# Reading fifteen rounds of edits on a binder for an SRPBCC family protein

The target is an SRPBCC family protein from Alphaproteobacteria.

Target sequence: MNEFATLLEPGTVRLERMLPASIDTVWLYLTDSEKRGTWLGRGEMELHLGGKVEHLFDHATLSATPEDVPEKYKKYDCTTELLGTITAIDPPRLLAYTWNEGEAPDSEVMFELEPKGDMTLLTITHRKLPNRETIIGVSAGWHVHVGIMIQVLEGKNPPPFWGAFMPMEAEYEKRLP

Starting binder: MRLFSRSEDGRYYEYEDADGRYVLARVDRDGSVRAVPYLPDPSAPVSPEEYARMKEAARELLPEVRRELR

Here is the predicted structure of the unmutated complex.
């Protein structure tokens, strides 16, 4: 399995990862505010078609290990809010919602879960991304965030976010067309 | 039904039924097809009654989608 996100078509990236948990546990980590807050962002989620989705990102809280945030990313070293709306839902297999990047048209993230024995195959497809810079950042972001989720699911302390993100962003700059 | 969008890798298909309801069809690795209601441009909550109609639309379209994708 390729652990790196790939560009499927203009504006669309996909990441696939095997997660060390049951499908119901992974679903909880996508939908519950406290559980999602351990690897991505806390916030309320109205679990129905057209429901509201809130993410409150605080990347400094994802690891117990403190870090000096690189200068390049210091403007993101704060709590940031992202709002979305559910576009498709089929528990515990499918969750999709809009992803607002400020004034750009909304992109859409889709999470798909498939049971694989005691583990779960997670597929993230993020589409309607507006440009290469955003595609690189989103690809690196999902890569690091899912890596953190895997660590949390294993009962481990994940690495500090920005220290993991910076080299990953550089890697995707090289990998993506 | 009307095909509205198709992913280049052949895994996702967006259909619109005769009543203007959207359905997302997904093709699994084993070739099986699933279909669910889809809201491509969400602007307001969907009532329970409308959601039930959307689920019925997805169910009714599924055999046609399966035939088209064989």
């Amino acid at each position: 399995m390729n652990e790196f996100a790939t560009l499927l078509e203009p504006g669309t990236v996909r990441l696939e990862r095997m997660l060390p948990a049951s499908i119901d546990t992974v679903w909880l980590y996508l939908t519950d505010s406290e559980k999602r807050g351990t690897w991505l962002g806390r916030g309320e989620m109205e679990l129905h078609l057209g429901g509201k989705v809130e993410h409150l990102f605080d990347h400094a809280t994802l690891s117990a290990t403190p870090e000096d945030v690189p200068e390049k990313y210091k403007k993101y070293d704060c709590t940031t809010e992202l709002l979305g709306t559910i576009t498709a839902i089929d528990p515990p297999r499918l969750l999709a919602y809009t992803w607002n990047e400020g004034e750009a048209p909304d992109s859409e993230v889709m999470f798909e879960l498939e049971p694989k024995g005691d583990m779960t195959l997670l597929t993230i497809t993020h589409r309607k991304l507006p440009n290469r810079e955003t595609i690189i950042g989103v690809s690196a972001g999902w890569h690091v965030h899912v890596g953190i989720m895997i660590q949390v699911l294993e009962g481990k302390n994940p690495p500090p976010f920005w220290g993991a993100f910076m080299p990953m962003e550089a890697e995707y700059e090289k990998r993506l067309p | 039904m009307r095909l509205f969008s198709r992913s280049e890798d052949g895994r996702y298909y967006e259909y619109e039924d005769a009543d203007g309801r959207y359905v997302l069809a997904r093709v699994d690795r084993d070739g099986s097809v699933r279909a669910v209601p889809y809201l491509p441009d969400p602007s307001a909550p969907v009532s329970p009654e409308e959601y039930a109609r959307m689920k019925e639309a997805a169910r009714e379209l599924l055999p046609e989608v399966r035939r088209e994708l064989r």

The structures and the binding outcomes here all come from computation, not measurement, so take each effect as a prediction.

## 1. P to H at position 37, Y to I at position 38

The starting design is the first parent. Its P37, in strand 4, only grazes the target's L49, T87 and A88. Its neighbor Y38, in a loop, does much more: it packs against the target's T87, A88 and E108 and hydrogen-bonds to E108 and R127. This round changes both, to histidine and isoleucine.

The double edit is predicted to be strongly harmful, so the parent stays. The model no longer settles on a reliable placement for the binder, which leaves no new contacts to read. A likely factor is that isoleucine has neither the aromatic ring nor the hydroxyl that tyrosine brings to this spot, though the histidine could also contribute.

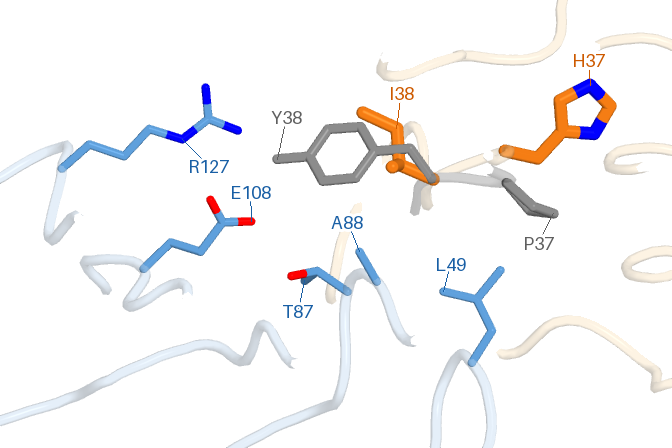
Close-up of Y38I and P37H, with the old side chains in gray, the new ones in orange and target residues L49, T87, A88, E108 and R127 in blue. Only one of the repeated predictions is pictured each time, with dashes for its possible hydrogen bonds; the discussion ignores those that don't recur across predictions.

## 2. D to T at position 9, Y to F at position 51

D9 sits in a loop of the binder and forms a salt bridge with the target's R14. Y51, on helix 1, packs against the target's L49. The edits put threonine at 9 and phenylalanine at 51.

This variant is a far poorer predicted binder, and the parent is kept. F51 still rests on L49, but T9 now lies against the target's E114 and L121, and the whole binder shifts. F4 picks up M110 and R127, S5 hydrogen-bonds to the target's R14, and E8 loses its contacts with E9. The probable reason is charge: threonine has none to pair with R14.

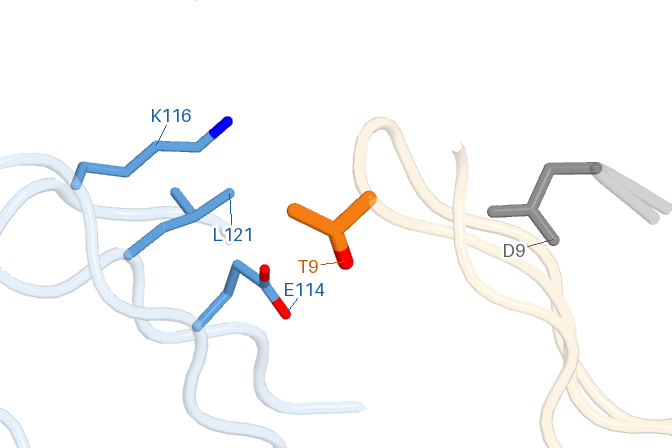
Close-up of D9T, with the old binder laid onto the new pose and target residues E114, K116 and L121 drawn.

## 3. L to I at position 24, P to L at position 42

L24, in strand 3, lightly touches the target's A88, L94 and M110. P42, in a loop, packs against three target threonines or near neighbors of that size: T85, T87 and T98. Both positions receive another nonpolar residue, isoleucine at 24 and leucine at 42.

The pair is computed to be very unfavorable, and the parent is unchanged. I24 keeps its light touch on A88 and M110 but not L94, while L42 reaches only T85. Elsewhere, D28 comes close to the target's E114, negative beside negative, and E8 loses its backbone hydrogen bond to E9. Leucine's different size may suit the threonine patch less well, but the contacts don't fully account for so large a drop.

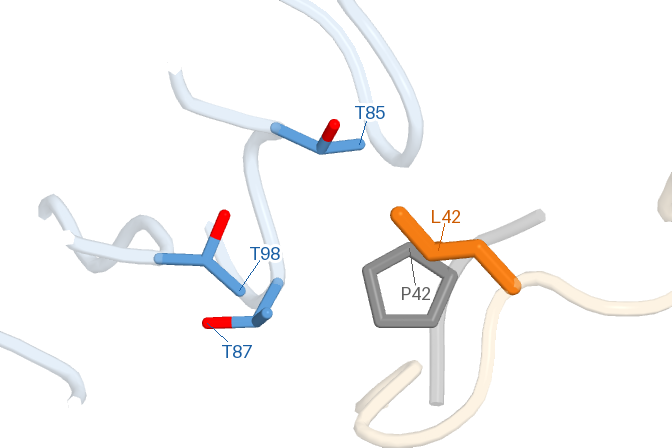
Close-up of P42L, with target residues T85, T87 and T98 drawn.

## 4. R to Y at position 26, S to E at position 32

R26, in strand 3, packs on the target's L94 and forms a salt bridge with its E112. S32, in strand 4, has no steady contact with the target. They become tyrosine and glutamate.

Together the edits are predicted to be helpful, and this variant becomes the new parent. Y26 keeps the packing on L94 and trades the salt bridge for a hydrogen bond to the target's D90. E32 still touches nothing steadily. Around them, R11 gains a salt bridge with E114, while D28 now packs on E114 with like charges close together. Tyrosine plausibly suits this site because its ring can cover L94 while its hydroxyl meets D90, but the round doesn't separate its effect from that of E32.

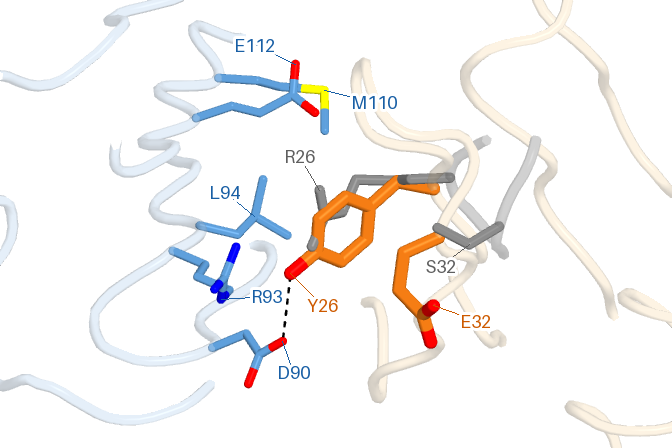
Close-up of R26Y and S32E, with target residues D90, R93, L94, M110 and E112 drawn.

## 5. R to N at position 11, L to E at position 24

In the new parent, the loop residue R11 forms salt bridges with the target's E112 and E114, despite lying close to the positively charged R14. L24 still makes light contact with A88, L94 and M110. The edits are to asparagine at 11 and glutamate at 24.

The change is predicted to destabilize the complex severely, so the parent from round 4 stays. No dependable pose emerges, and the new contacts can't be described. Both edits move the charge in the wrong direction for a surface containing E112 and E114, which probably matters, though neither edit is tested alone.

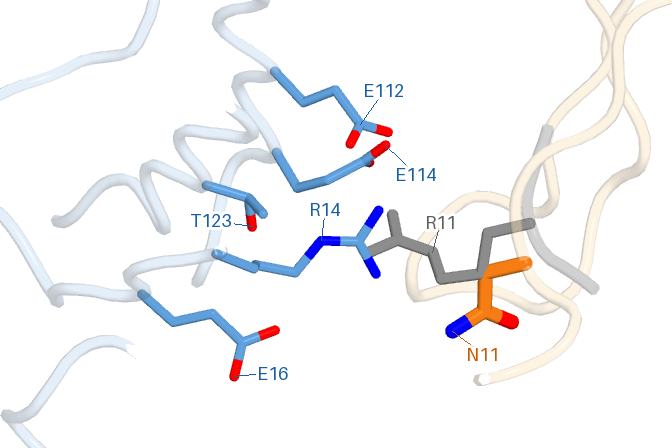
Close-up of R11N, with target residues R14, E16, E112, E114 and T123 drawn.

## 6. D to S at position 28, P to W at position 42

D28, in strand 3, packs on the target's E114 with the two negative charges close. P42 again covers T85, T87 and T98. Serine goes in at 28 and tryptophan at 42.

This is a poorer predicted binder, and the parent carries on. S28 still packs on E114, now without the like charge, but W42 has no steady contact with the target. R11 loses its salt bridge with E114 and packs on R14 instead, and R29 moves its packing from E114 to L121. Tryptophan is probably too bulky for the place proline occupies.

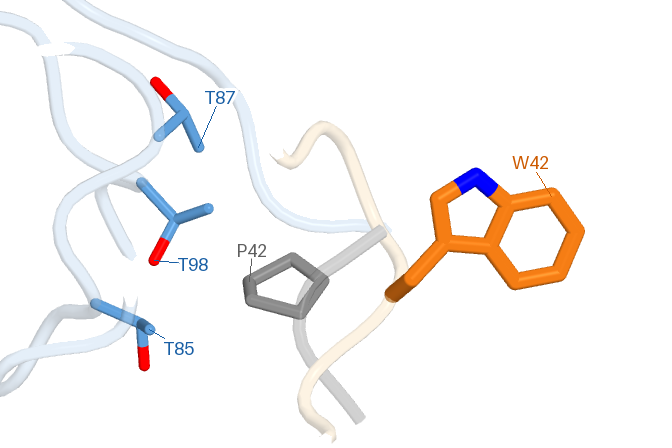
Close-up of P42W, with target residues T85, T87 and T98 drawn.

## 7. E to R at position 14, L to K at position 39

The binder's E14, in strand 2, forms a salt bridge with the target's R127. L39, in a loop, packs on L49, and its backbone hydrogen-bonds with the backbone of T87. E14 becomes arginine, a reversal of charge, and L39 becomes lysine.

The pair is predicted to be harmless, with no real change, and the parent is retained. The new arginine packs on R127 with like charges close, yet it forms a salt bridge with the target's E108. K39 keeps both of leucine's contacts and adds G50. Some neighbors lose ground: D30 its salt bridge with K116, Y38 its packing on E108, and P42 its contact with T87. The attraction to E108 may offset the repulsion from R127.

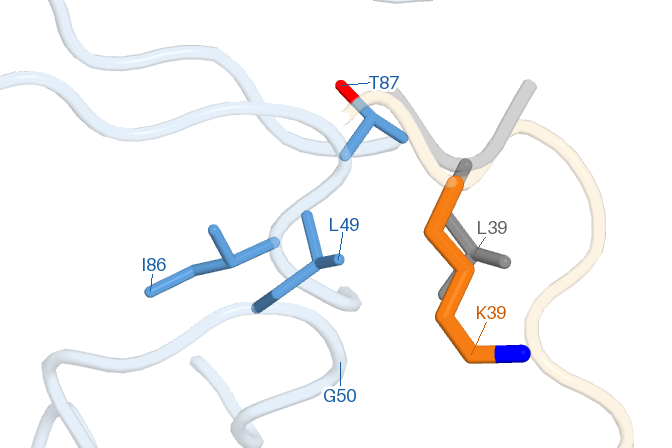
Close-up of L39K, with target residues L49, G50, I86 and T87 drawn.

## 8. D to H at position 30, Y to R at position 51

D30, in a loop, pairs with the target's K116 but also sits near E114, which shares its negative charge. Y51, on helix 1, packs on L49. The replacements are histidine and arginine.

Again the computed effect is neutral, and the parent stays in place. H30 hydrogen-bonds to E114, and R51 keeps L49 while adding packing and a hydrogen bond to the target's H48. R29 gains L121 and T123, but R11 loses its salt bridge with E114, and Y12 loses its hydrogen bond to R14 and its packing on E112. New polar contacts and lost ones plausibly balance.

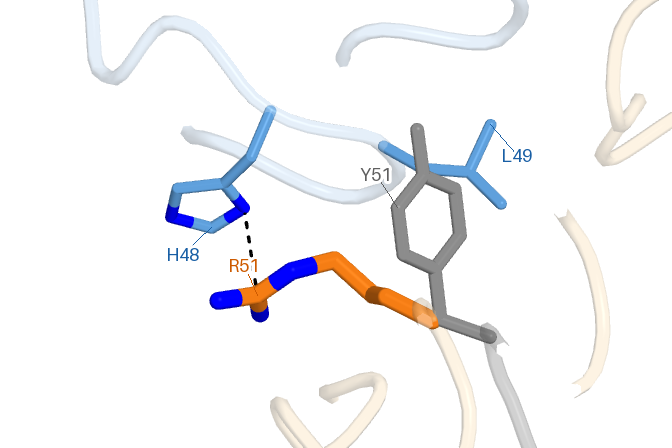
Close-up of Y51R, with target residues H48 and L49 drawn.

## 9. D to V at position 9, Y to F at position 26

D9 holds its salt bridge with the target's R14, and Y26 hydrogen-bonds to D90 while packing on L94. Valine replaces the first, and phenylalanine the second.

The result is a far poorer predicted binder, so the parent remains. V9 only brushes R14, and F26 makes light contact with L94 and E112, with no bond to D90. E8 also stops packing on E9, and R11 loses its salt bridge with E114. Each edit removes a polar group that had a partner on the target, the likeliest reason for the fall, but how much each one costs is unknown.

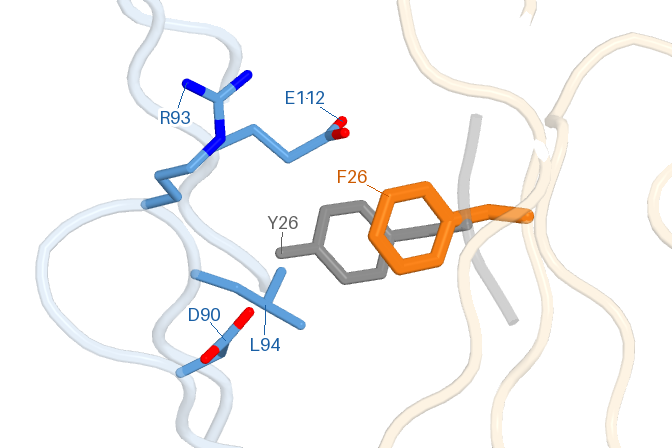
Close-up of Y26F, with target residues D90, R93, L94 and E112 drawn.

## 10. E to W at position 14, M to Y at position 54

E14 makes its salt bridge with R127, and M54, on helix 1, packs on L49. Two aromatic residues come in, tryptophan at 14 and tyrosine at 54.

The combination is computed to be unfavorable, and the parent is kept. W14 packs on R127, and Y54 still rests on L49. R29 gains L121, and L39 gains packing on T87 as P42 loses it. Tryptophan can't form a salt bridge, whereas the arginine of round 7 found one with E108, and that may be the difference.

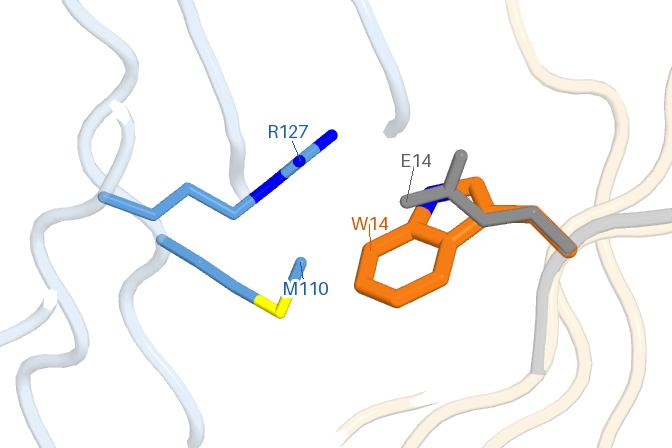
Close-up of E14W, with target residues M110 and R127 drawn.

## 11. R to F at position 11, L to M at position 39

R11 holds the salt bridges with E112 and E114, and L39 has its packing on L49 and its backbone bond with T87. They change to phenylalanine and methionine.

A large loss is predicted, and the parent doesn't move. M39 preserves both of leucine's contacts, but F11 has no steady partner. The binder also shifts: F4 packs on M110, D9 on E114, R2 comes close to R127 with like charge, and E8 loses E9. The missing positive charge at 11 is the more likely cause, since the contacts at 39 survive.

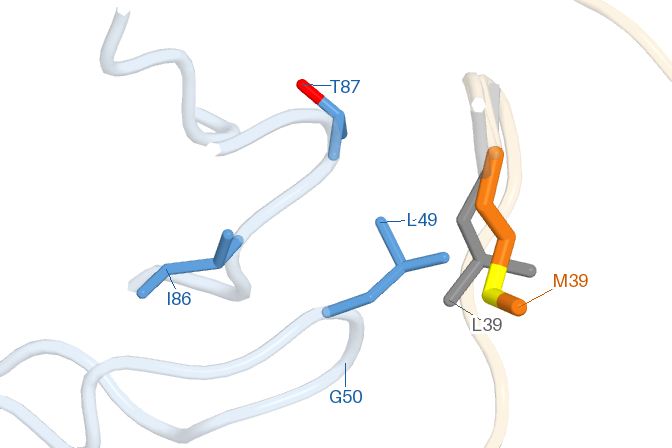
Close-up of L39M, with target residues L49, G50, I86 and T87 drawn.

## 12. P to E at position 37, Y to T at position 38

This round returns to the pair from round 1. P37 still makes only slight contact, and Y38 still packs on T87, A88 and E108 and hydrogen-bonds to E108 and R127. Glutamate and threonine replace them.

The edit is predicted to be strongly harmful, and the parent stands. As in round 1, the model finds no trustworthy pose. Threonine has a hydroxyl but no ring, so a hydroxyl alone may not be enough at 38, with the caveat that position 37 changes in both rounds.

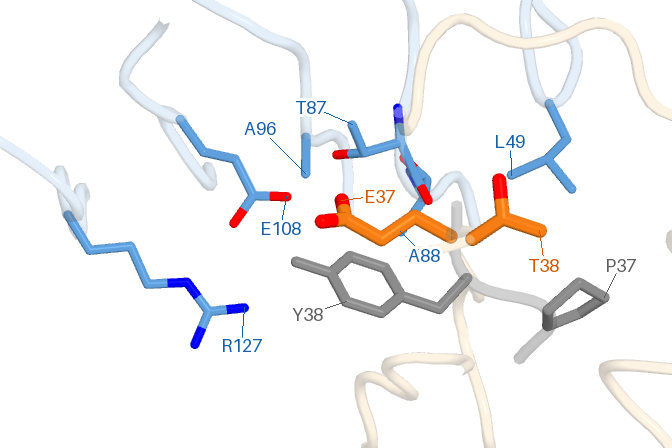
Close-up of P37E and Y38T, with the variant laid onto the earlier design's pose and target residues L49, T87, A88, A96, E108 and R127 drawn.

## 13. Y to I at position 12, D to Q at position 28

Y12, in strand 2, hydrogen-bonds to the target's R14, E112 and T125 and packs on M110, E112 and T125. D28 packs on E114, like charge against like. Isoleucine goes in at 12 and glutamine at 28.

This is a better predicted binder and becomes the new parent. I12 keeps only the packing on M110. Q28 still packs on E114, and its side chain now hydrogen-bonds to R93, to E112 and to the backbone of L113. D9 adds L8, Y26 packs on D90, and R29 reaches L121, while D30 loses K116, P42 loses T87 and M54 loses L49. The gain probably owes something to glutamine, which is uncharged beside E114 and long enough to find polar partners. The contacts at 12 don't explain it.

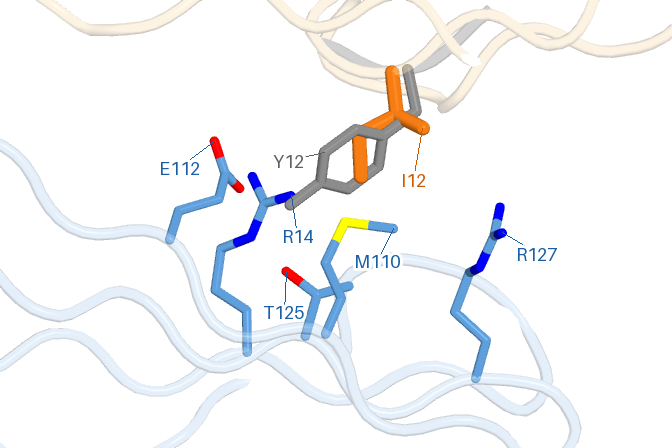
Close-up of Y12I, with target residues R14, M110, E112, T125 and R127 drawn.

## 14. S to T at position 7, E to A at position 8

Both residues are in a loop near the target's E9. S7 touches it lightly. E8 packs on it and bonds to it through its own backbone, although the two negative side chains are close. The edits are to threonine and alanine.

The variant is predicted to destabilize the complex, and the parent from round 13 stays. A8 keeps the packing and the backbone bond without the like charge, and T7 adds a light touch on R127. I12 gains T125, D30 gains a backbone hydrogen bond to E114, Y26 shifts its packing from D90 to E112, and R29 loses its packing on E114. These contacts don't clearly explain the loss.

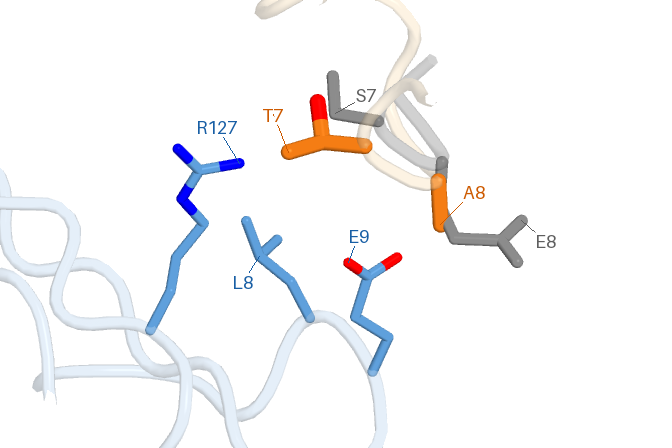
Close-up of E8A and S7T, with target residues L8, E9 and R127 drawn.

## 15. S to T at position 7, P to V at position 42

S7 again only skims E9, and P42 now packs on T85 and T98. Threonine and valine replace them.

This too is a poorer predicted binder, and the parent is kept. V42 holds T85 but loses T98, while T7 lightly touches L8, E9 and R127. I12 gains T125, D30 a backbone bond to E114, and M54 contact with L49; Y26 loses its packing on D90, and R29 its packing on E114. The reduced contact at 42 may be part of the reason.

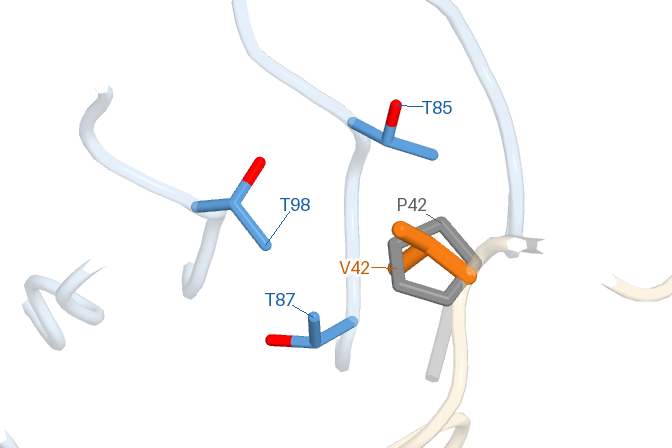
Close-up of P42V, with target residues T85, T87 and T98 drawn.

## The best design

The best design overall is the variant from round 13. It differs from the start by R to Y at 26, S to E at 32, Y to I at 12 and D to Q at 28, and is predicted to bind far better than the starting design.

Final binder: MRLFSRSEDGRIYEYEDADGRYVLAYVQRDGEVRAVPYLPDPSAPVSPEEYARMKEAARELLPEVRRELR

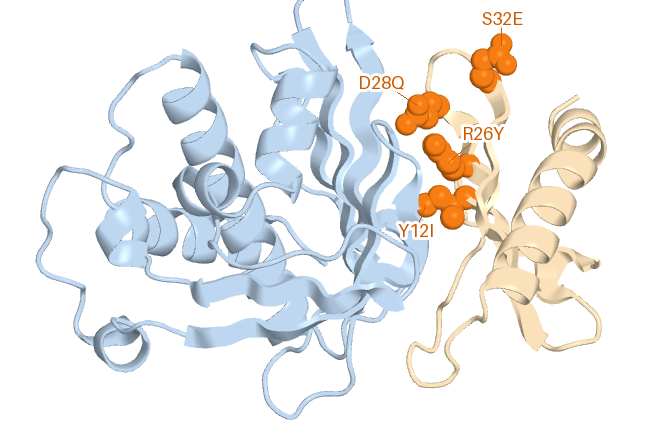
The whole final complex, with the target in pale blue, the binder in pale orange and the side chains that differ from the start as orange spheres.

## What this target wants from a binder

The predictions favor matching charge to charge at the edge of the site. Position 9 appears to want an acid for the target's R14, since threonine and valine both come with large losses. Position 11 appears to want a positive residue facing the target's acids, E16, E112 and E114, since asparagine and phenylalanine fare just as badly. At 14, glutamate pairs with R127; arginine is tolerated, while tryptophan sits in a losing pair.

In the strands, tyrosine at 26 is favored for combining a ring over L94 with a hydroxyl for D90. At 28, a neutral side chain long enough to hydrogen-bond looks best. Losing the negative charge may not suffice, as serine there did not help in its pair. Position 24 faces L94 and M110, so a nonpolar residue makes sense and glutamate looks risky.

In the loops, the predictions favor keeping tyrosine at 38 and proline at 42, where leucine, tryptophan and valine all accompany losses. Positions 39 and 51 seem more forgiving, as each accepts a positive residue in a neutral round and still packs on L49.

Nearly everything here rests on paired edits, so these are leanings, not proofs. The benefit of glutamate at 32 and isoleucine at 12 remains unassigned, as does the harm of changing 7, 8 or 37. What to avoid is clearer: uncharged residues at 9 and 11, and the loss of the aromatic ring at 38.